# Nanobody substitutions at the interface with a bacterial carrier domain-containing protein

Target sequence: MSLLNKVLAILDRELNLQGKAMAFTEETKLRDSLPQLDSMAIVNVVTTLEERFGFEFPEDQLDGAIFETVGTLLSCLNHLLPNEPNNGAAA

Starting nanobody (VHH) sequence: QLQLVESGGGLVQAGGSMRLSCAASGFIGKALMGWHRQAPGKQRELVAKIFFGVTFYDDSVKGRFTISRDNTKNTVYLQMNSLKVEDTAVYYCAATIRRGSINTEYWGQGTQVTVSS

Predicted complex (target, then binder):
Amino acid sequence: MSLLNKVLAILDRELNLQGKAMAFTEETKLRDSLPQLDSMAIVNVVTTLEERFGFEFPEDQLDGAIFETVGTLLSCLNHLLPNEPNNGAAA
Amino acid sequence: QLQLVESGGGLVQAGGSMRLSCAASGFIGKALMGWHRQAPGKQRELVAKIFFGVTFYDDSVKGRFTISRDNTKNTVYLQMNSLKVEDTAVYYCAATIRRGSINTEYWGQGTQVTVSS
């Protein structure tokens, strides 16, 4: 499964979008366009991303611009995850 | 158990400024930190939240209040400018930590802010 599809599945689940997120593209706007993406939803998405991909966001690198679009979120993940991060990460 | 202690409250004239601090007993870098307030006879209401560098503000305080944090000191701040009488309330620090599928909330004891006209 591509990184995009993995991210869309996480968004779909954490925002309870019932499959609708699987139609999102990198241009899909998130913050300010999805009322479901509130403060707690961002916590949930970030936590699930860290668990699923086996990494931790650096405390000074996450800001609101990352959640502007699906593409900005994906770009941040690609920068932090040079390859699929499953190897050696805790489950 | 995470403990939160607020400080910096007191009496201030309308139009003035005040900075609240919230000292945490442990690391808060992965917590959703926030300030809430409760005026007499009113429900507790959100003021501001911060998660990493992502901030959220109630519309009533946007442009006047700034939430920030210093993770090296395990401390969250609320800078309050252009204070109004209606900002009078007990201000509470809160932290939400997600562990697995469970979110745990921690609350401080509150600090009184009184804005006189």

The target was a bacterial carrier domain-containing protein, and its sequence may represent a single domain. The site comprised a helical face from Ser39 to Glu50, the preceding Asp38, and a stretch made mostly of loop from Glu56 to Gly64. The starting nanobody met it with all three complementarity-determining regions (CDRs) and framework residue Asn71. Residues were numbered sequentially along each chain, without an antibody numbering scheme.

All structures and outcomes were computed, with nothing measured in the laboratory. Each mutant was compared with its parent, the best design up to that point.

## R98Y

The CDR3 substitution R98Y ranked far worse than the parent. Arg98 had lain against Val43, Asn44 and Thr47 of the target helix and hydrogen-bonded to Asn44, whereas the mutant could not be placed reliably. A rigid ring may have been unable to follow the helix as a flexible chain did.

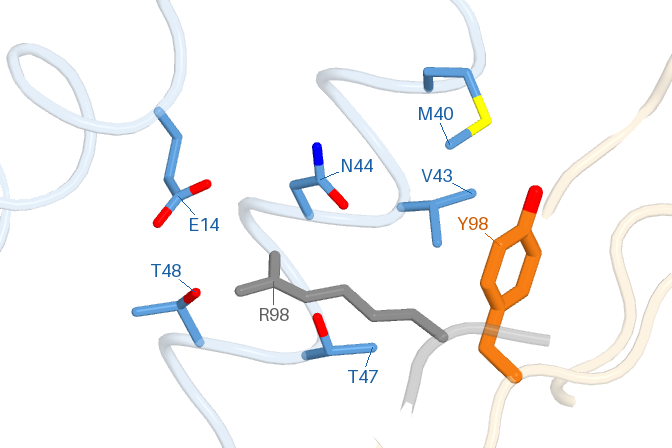
R98Y is shown near target Val43, Asn44 and Thr47, with the old side chain in gray, the new one in orange and target residues in blue. The close-ups each come from a single predicted structure, whose polar contacts are dashed; the description keeps to bonds found in a majority of the models.

## T96V

T96V, also in CDR3, left computed binding about the same. Threonine and the similarly sized valine both only grazed target Met40, so exchanging a hydroxyl for a methyl group apparently mattered little. Thr96 was retained.

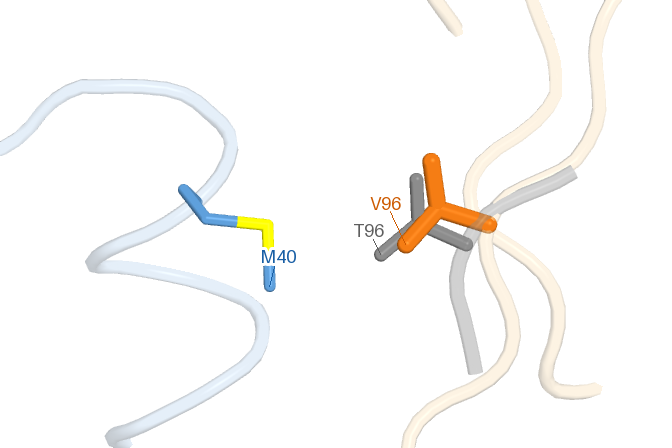
T96V is shown beside target Met40.

## F56Y

F56Y in CDR2 produced a predicted loss. Phe56 had rested against target Asp38, Ser39 and Ile42. The added hydroxyl may have been hard to accommodate there, but the mutant's modelled complex was too uncertain to show this.

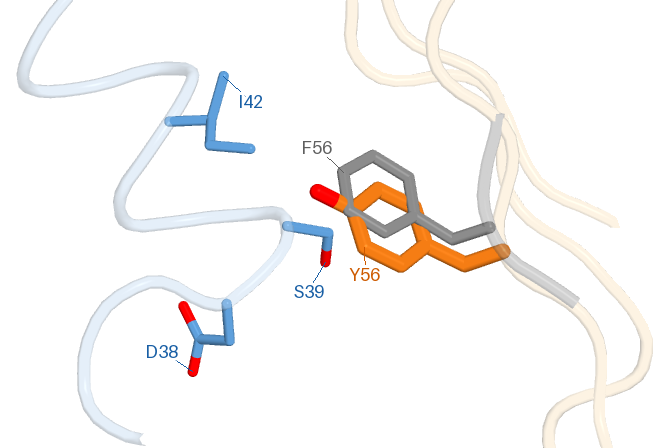
F56Y is shown with target Asp38, Ser39 and Ile42.

## F56E

Computed binding went down with F56E. In place of the ring's packing, Glu56 hydrogen-bonded to the side chain and backbone of target Ser39, but brought a negative charge close to target Asp38. The backbone hydrogen bond between binder Gly53 and target Leu62 also disappeared. Repulsion and lost contacts probably outweighed the new bonds.

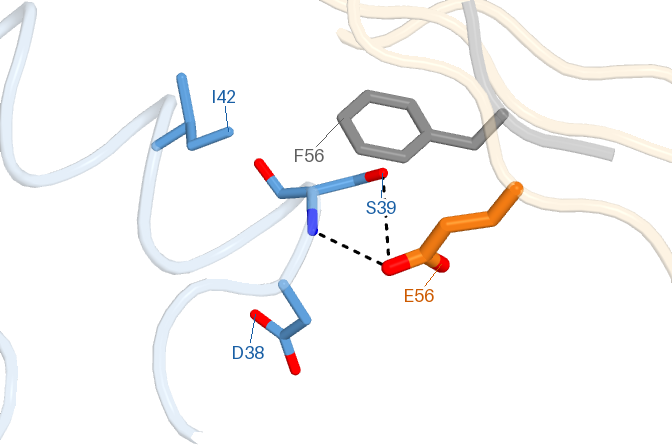
F56E is shown with target Asp38, Ser39 and Ile42.

## L32Q

L32Q in CDR1 was predicted to destabilize the complex greatly. Leu32 had contacted target Ser39 and Val43, and no dependable arrangement emerged with glutamine. A polar amide was presumably a poor partner for the nonpolar valine.

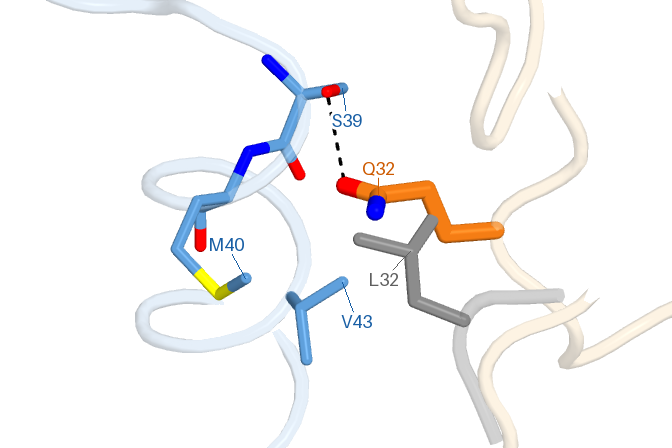
L32Q is shown near target Ser39, Met40 and Val43.

## F51L

The CDR2 mutant F51L ranked far worse. Phe51 had covered Ile42, Val43 and Val46, a hydrophobic patch on the target helix. The mutant's position on the target was uncertain, but because leucine is also nonpolar, the result suggested that the ring's size or shape mattered.

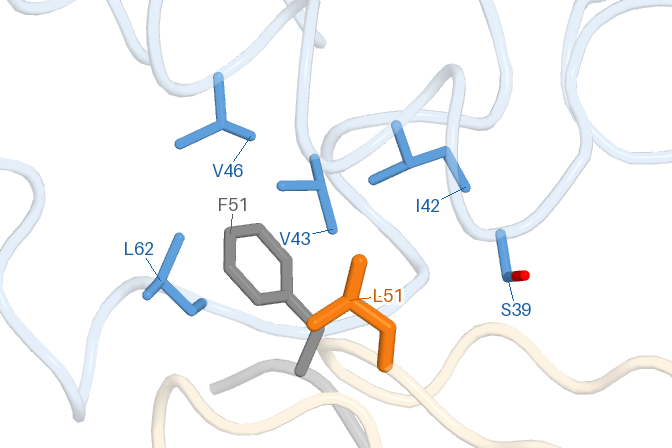
F51L is shown with target residues including Ile42, Val43 and Val46.

## L32N

A large predicted loss followed L32N. The parent's leucine had packed against target Ser39 and Val43, while the mutant gave no trustworthy complex. Asparagine is roughly leucine-shaped but polar, which pointed, as with glutamine, to a need for nonpolar surface.

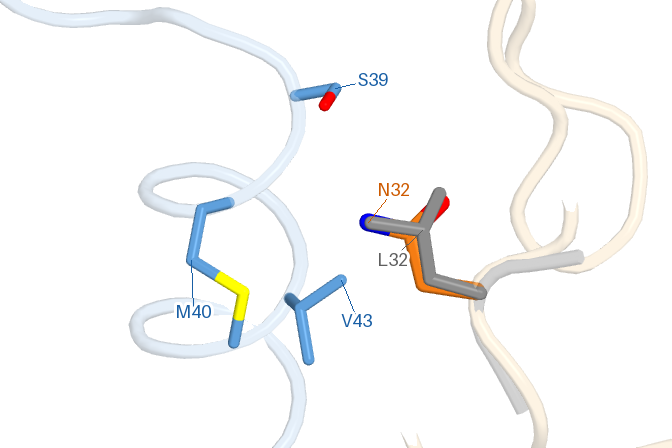
L32N is shown near target Ser39, Met40 and Val43.

## R98K

R98K ranked better than the parent. Lys98 kept arginine's contacts with target Val43 and Thr47 and its hydrogen bond to Asn44, though it no longer packed against Asn44. Lysine offers a flexible chain and positive charge with a smaller tip, which may have fitted more easily; the contacts alone did not explain the gain. R98K was carried forward.

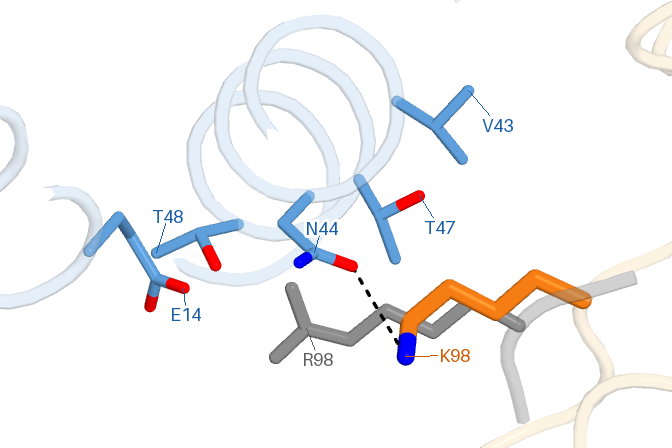
R98K is shown with target residues including Val43, Asn44 and Thr47.

## T55E

T55E in CDR2 made no appreciable difference to the ranking and was not kept. Both residues hydrogen-bonded to target Arg31 through the binder backbone, an interaction that probably depended little on the side chain. Glutamate formed no salt bridge with that arginine.

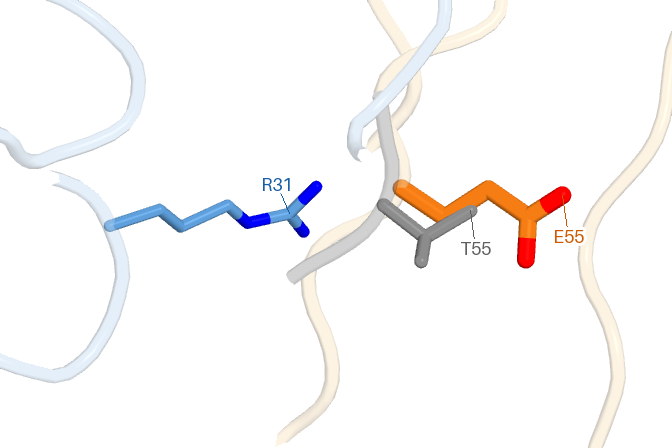
T55E is shown beside target Arg31.

## F56S

With F56S, computed binding fell sharply. The mutant could not be positioned with confidence, and serine was probably too small to replace the ring against target Asp38, Ser39 and Ile42. Tyrosine, glutamate and serine all added polarity here and all ranked worse, consistent with a preference for a nonpolar ring.

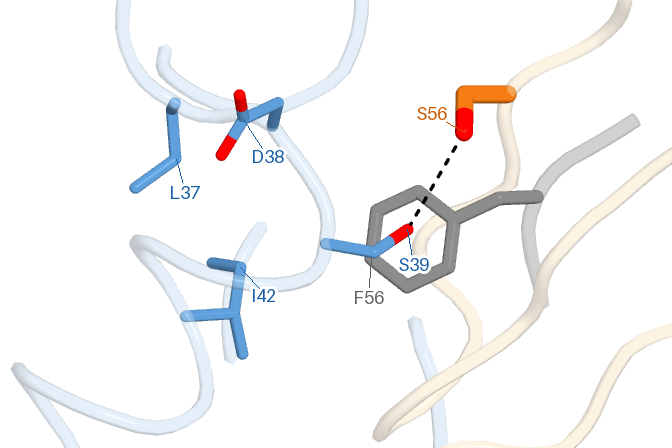
F56S is shown with target Leu37, Asp38, Ser39 and Ile42.

## F51M

F51M brought a large predicted loss. The phenylalanine had sat on target Ile42, Val43 and Val46, whereas methionine yielded no reliable interface. Like leucine, it preserved hydrophobicity but lacked the broad, flat face that this patch appeared to favor.

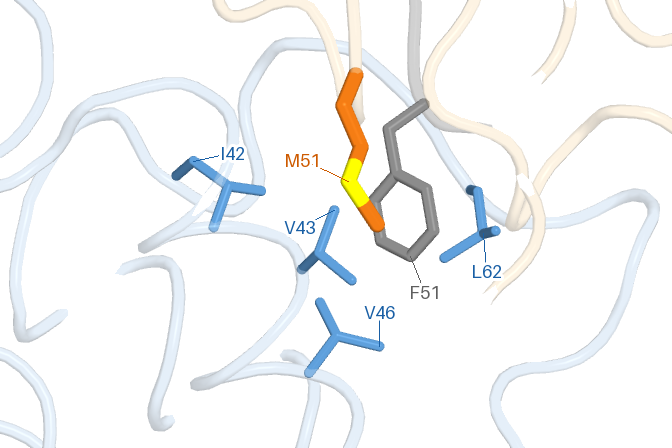
F51M is shown with target Ile42, Val43, Val46 and Leu62.

## F52Y

F52Y in CDR2 was predicted to stabilize the complex. In the parent, Phe52 lay against target loop residues Phe57, Pro58, Glu59 and Leu62. Tyr52 retained these contacts apart from Pro58 and added a hydrogen bond to target Glu50. The gain plausibly arose because the hydroxyl found an acceptor on the helix while the ring stayed against the loop. F52Y joined R98K in the parent.

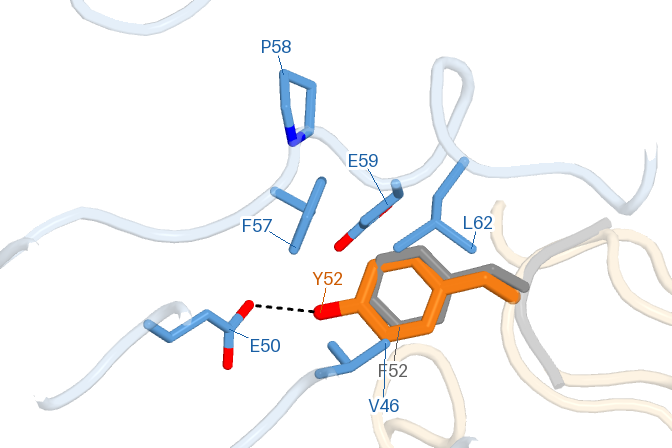
F52Y is shown with target residues including Glu50, Phe57, Glu59 and Leu62.

## L32P

The L32P mutant ranked far worse. In this parent, Leu32 touched target Ser39, Met40 and Val43; with proline, the arrangement of the two chains was unresolved. Proline has less reach than leucine and restricts the backbone, so it may have both removed packing and distorted CDR1.

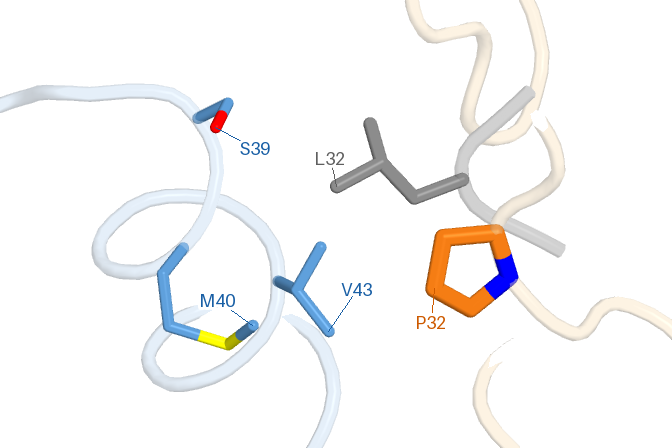
L32P is shown near target Ser39, Met40 and Val43.

## F51L in the F52Y/R98K parent

Repeated in the updated parent, F51L again lowered computed binding steeply. No credible interface replaced the one in which Phe51 covered target Ile42, Val43 and Val46. The binder's Tyr52 and Lys98 evidently did not compensate for losing that ring.

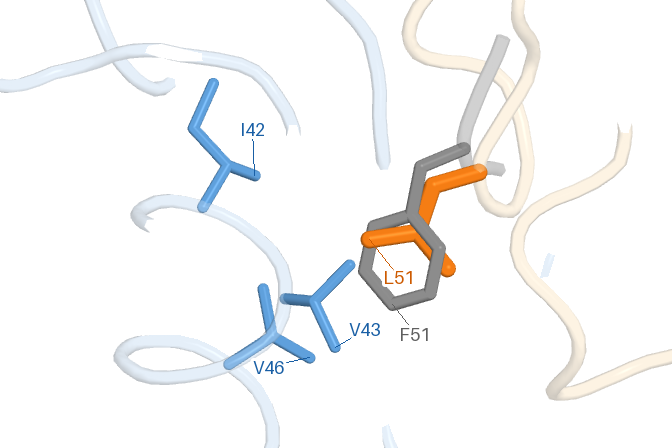
F51L is shown with target Ile42, Val43 and Val46.

## N103D

N103D in CDR3 ranked about level with the parent, which stayed unchanged. Asparagine and aspartate each made only marginal contact with target Met40, suggesting that the added charge sat too far out to matter.

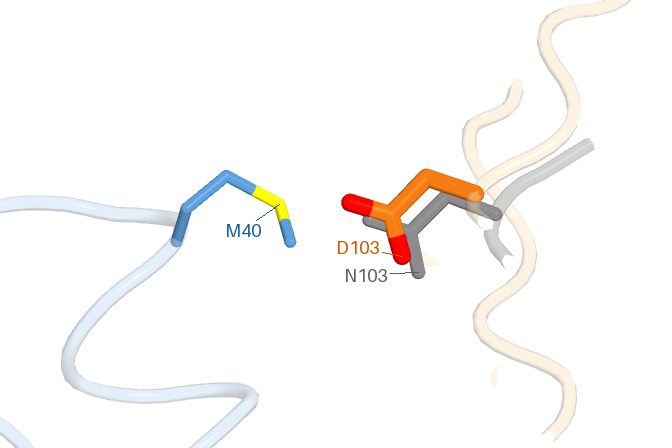
N103D is shown beside target Met40.

## V54Y

V54Y in CDR2 was predicted to destabilize the complex severely. Val54 had fitted against target Asp63, Gly64 and Phe67. Tyr54 instead contacted target Arg31, Leu62 and Phe67 and hydrogen-bonded to the Phe67 backbone, but the backbone bond between binder Gly53 and target Leu62 was lost. The bulky ring may have shifted CDR2 at a cost that its new contacts could not repay.

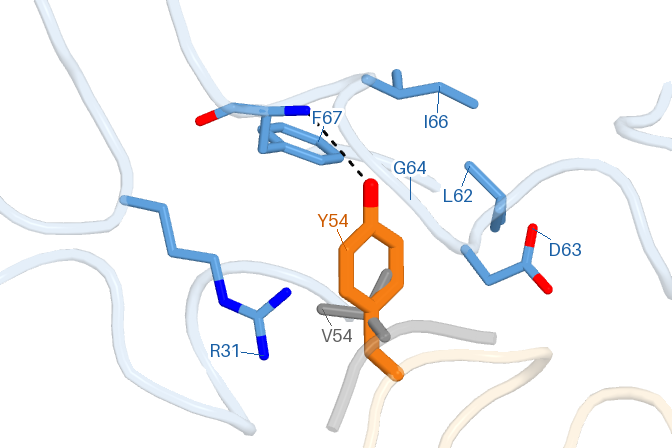
V54Y is shown with target residues including Arg31, Leu62, Gly64 and Phe67.

## G53R

Computed binding went up with G53R in CDR2. Gly53 had contributed a backbone-to-backbone hydrogen bond with target Leu62. Arg53 preserved it and laid its side chain against target Asp60 and Asp63. The extra contact surface probably helped, as may a positive charge near this acidic loop, although no salt bridge was modelled. G53R was carried forward with F52Y and R98K.

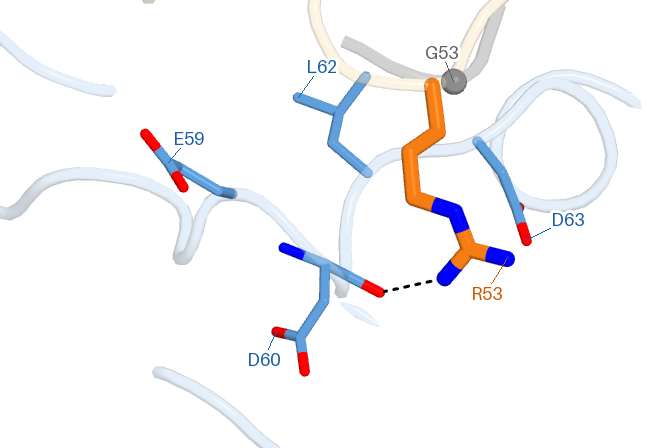
G53R is shown with target Glu59, Asp60, Leu62 and Asp63.

## Y52T

Y52T caused a large predicted loss. Thr52 still touched target Leu62 and gained a hydrogen bond to its backbone, but lacked tyrosine's bond to target Glu50 and its packing against Phe57 and Glu59. Binder Lys30 also lost its salt bridge to target Glu56, and binder Val54 its contact with target Leu62. An aromatic ring here therefore seemed to support neighboring interactions as well as its own.

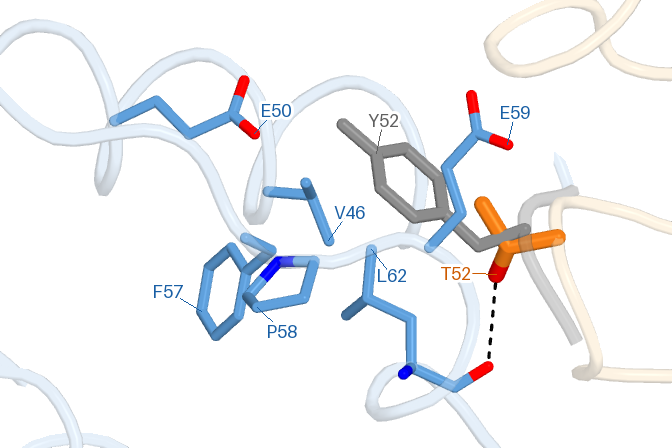
Y52T is shown with target residues including Glu50, Phe57, Glu59 and Leu62.

## N103F

The ranking was essentially unchanged by N103F, which was not retained. Where Asn103 had only brushed target Met40, Phe103 packed against Met40, Val43 and Asn44, and binder Thr96 also closed onto Met40. Why these added contacts brought no predicted gain was unclear.

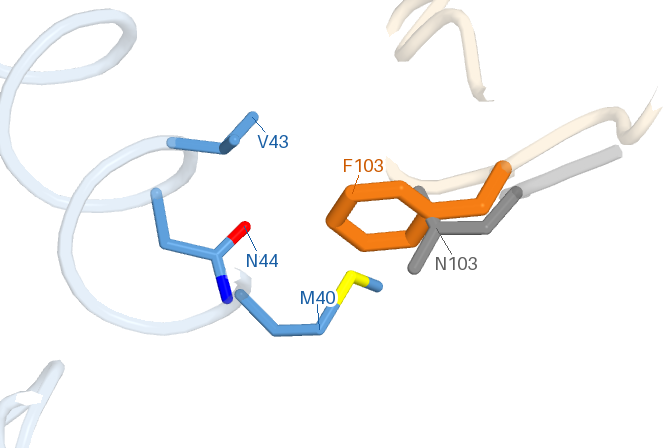
N103F is shown with target Met40, Val43 and Asn44.

## Final design and interface preferences

The best design combined F52Y, G53R and R98K. It ranked far better than the starting nanobody, and its interface was predicted with confidence.

Final sequence: QLQLVESGGGLVQAGGSMRLSCAASGFIGKALMGWHRQAPGKQRELVAKIFYRVTFYDDSVKGRFTISRDNTKNTVYLQMNSLKVEDTAVYYCAATIKRGSINTEYWGQGTQVTVSS

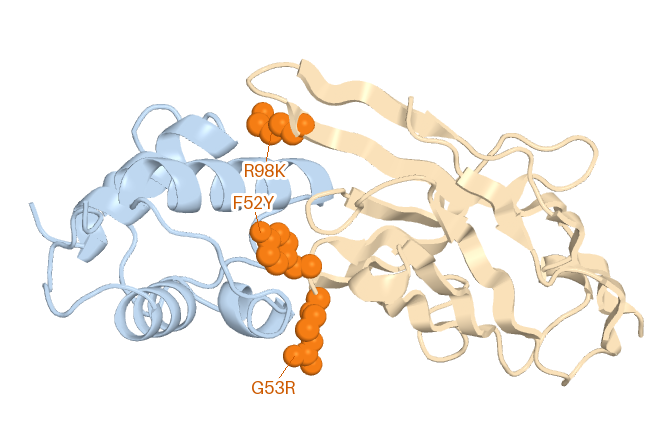
The whole final complex is shown with the target in pale blue, the binder in pale orange and the side chains changed by F52Y, G53R and R98K as orange spheres.

Along the target helix, the predictions favored nonpolar binder side chains of particular shapes: Leu32 against Ser39, Met40 and Val43; Phe51 over Ile42, Val43 and Val46; and Phe56 against Asp38, Ser39 and Ile42. At binder position 98 they favored a flexible, positively charged residue able to hydrogen-bond to target Asn44, with lysine ahead of arginine.

Along the target's acidic loop, they favored an aromatic residue at binder position 52, preferably a tyrosine reaching target Glu50, then an arginine at 53 with its backbone bonded to target Leu62, and a compact valine at 54. Salt bridges from binder Lys30 to target Glu50 and Glu56, and hydrogen bonds from binder Lys49 and Asn71 to target Ser39 and Glu59, respectively, were also modelled, but these binder positions were never varied.

The substitutions tried at binder positions 55, 96 and 103 made little difference. The predictions argued against polar residues or proline at 32, aliphatic replacements at 51, added polarity at 56, loss of the ring at 52, and tyrosine at 54 or 98. Overall, they favored adding contacts to the target's acidic residues while keeping both the hydrophobic packing and the backbone bond to target Leu62 intact.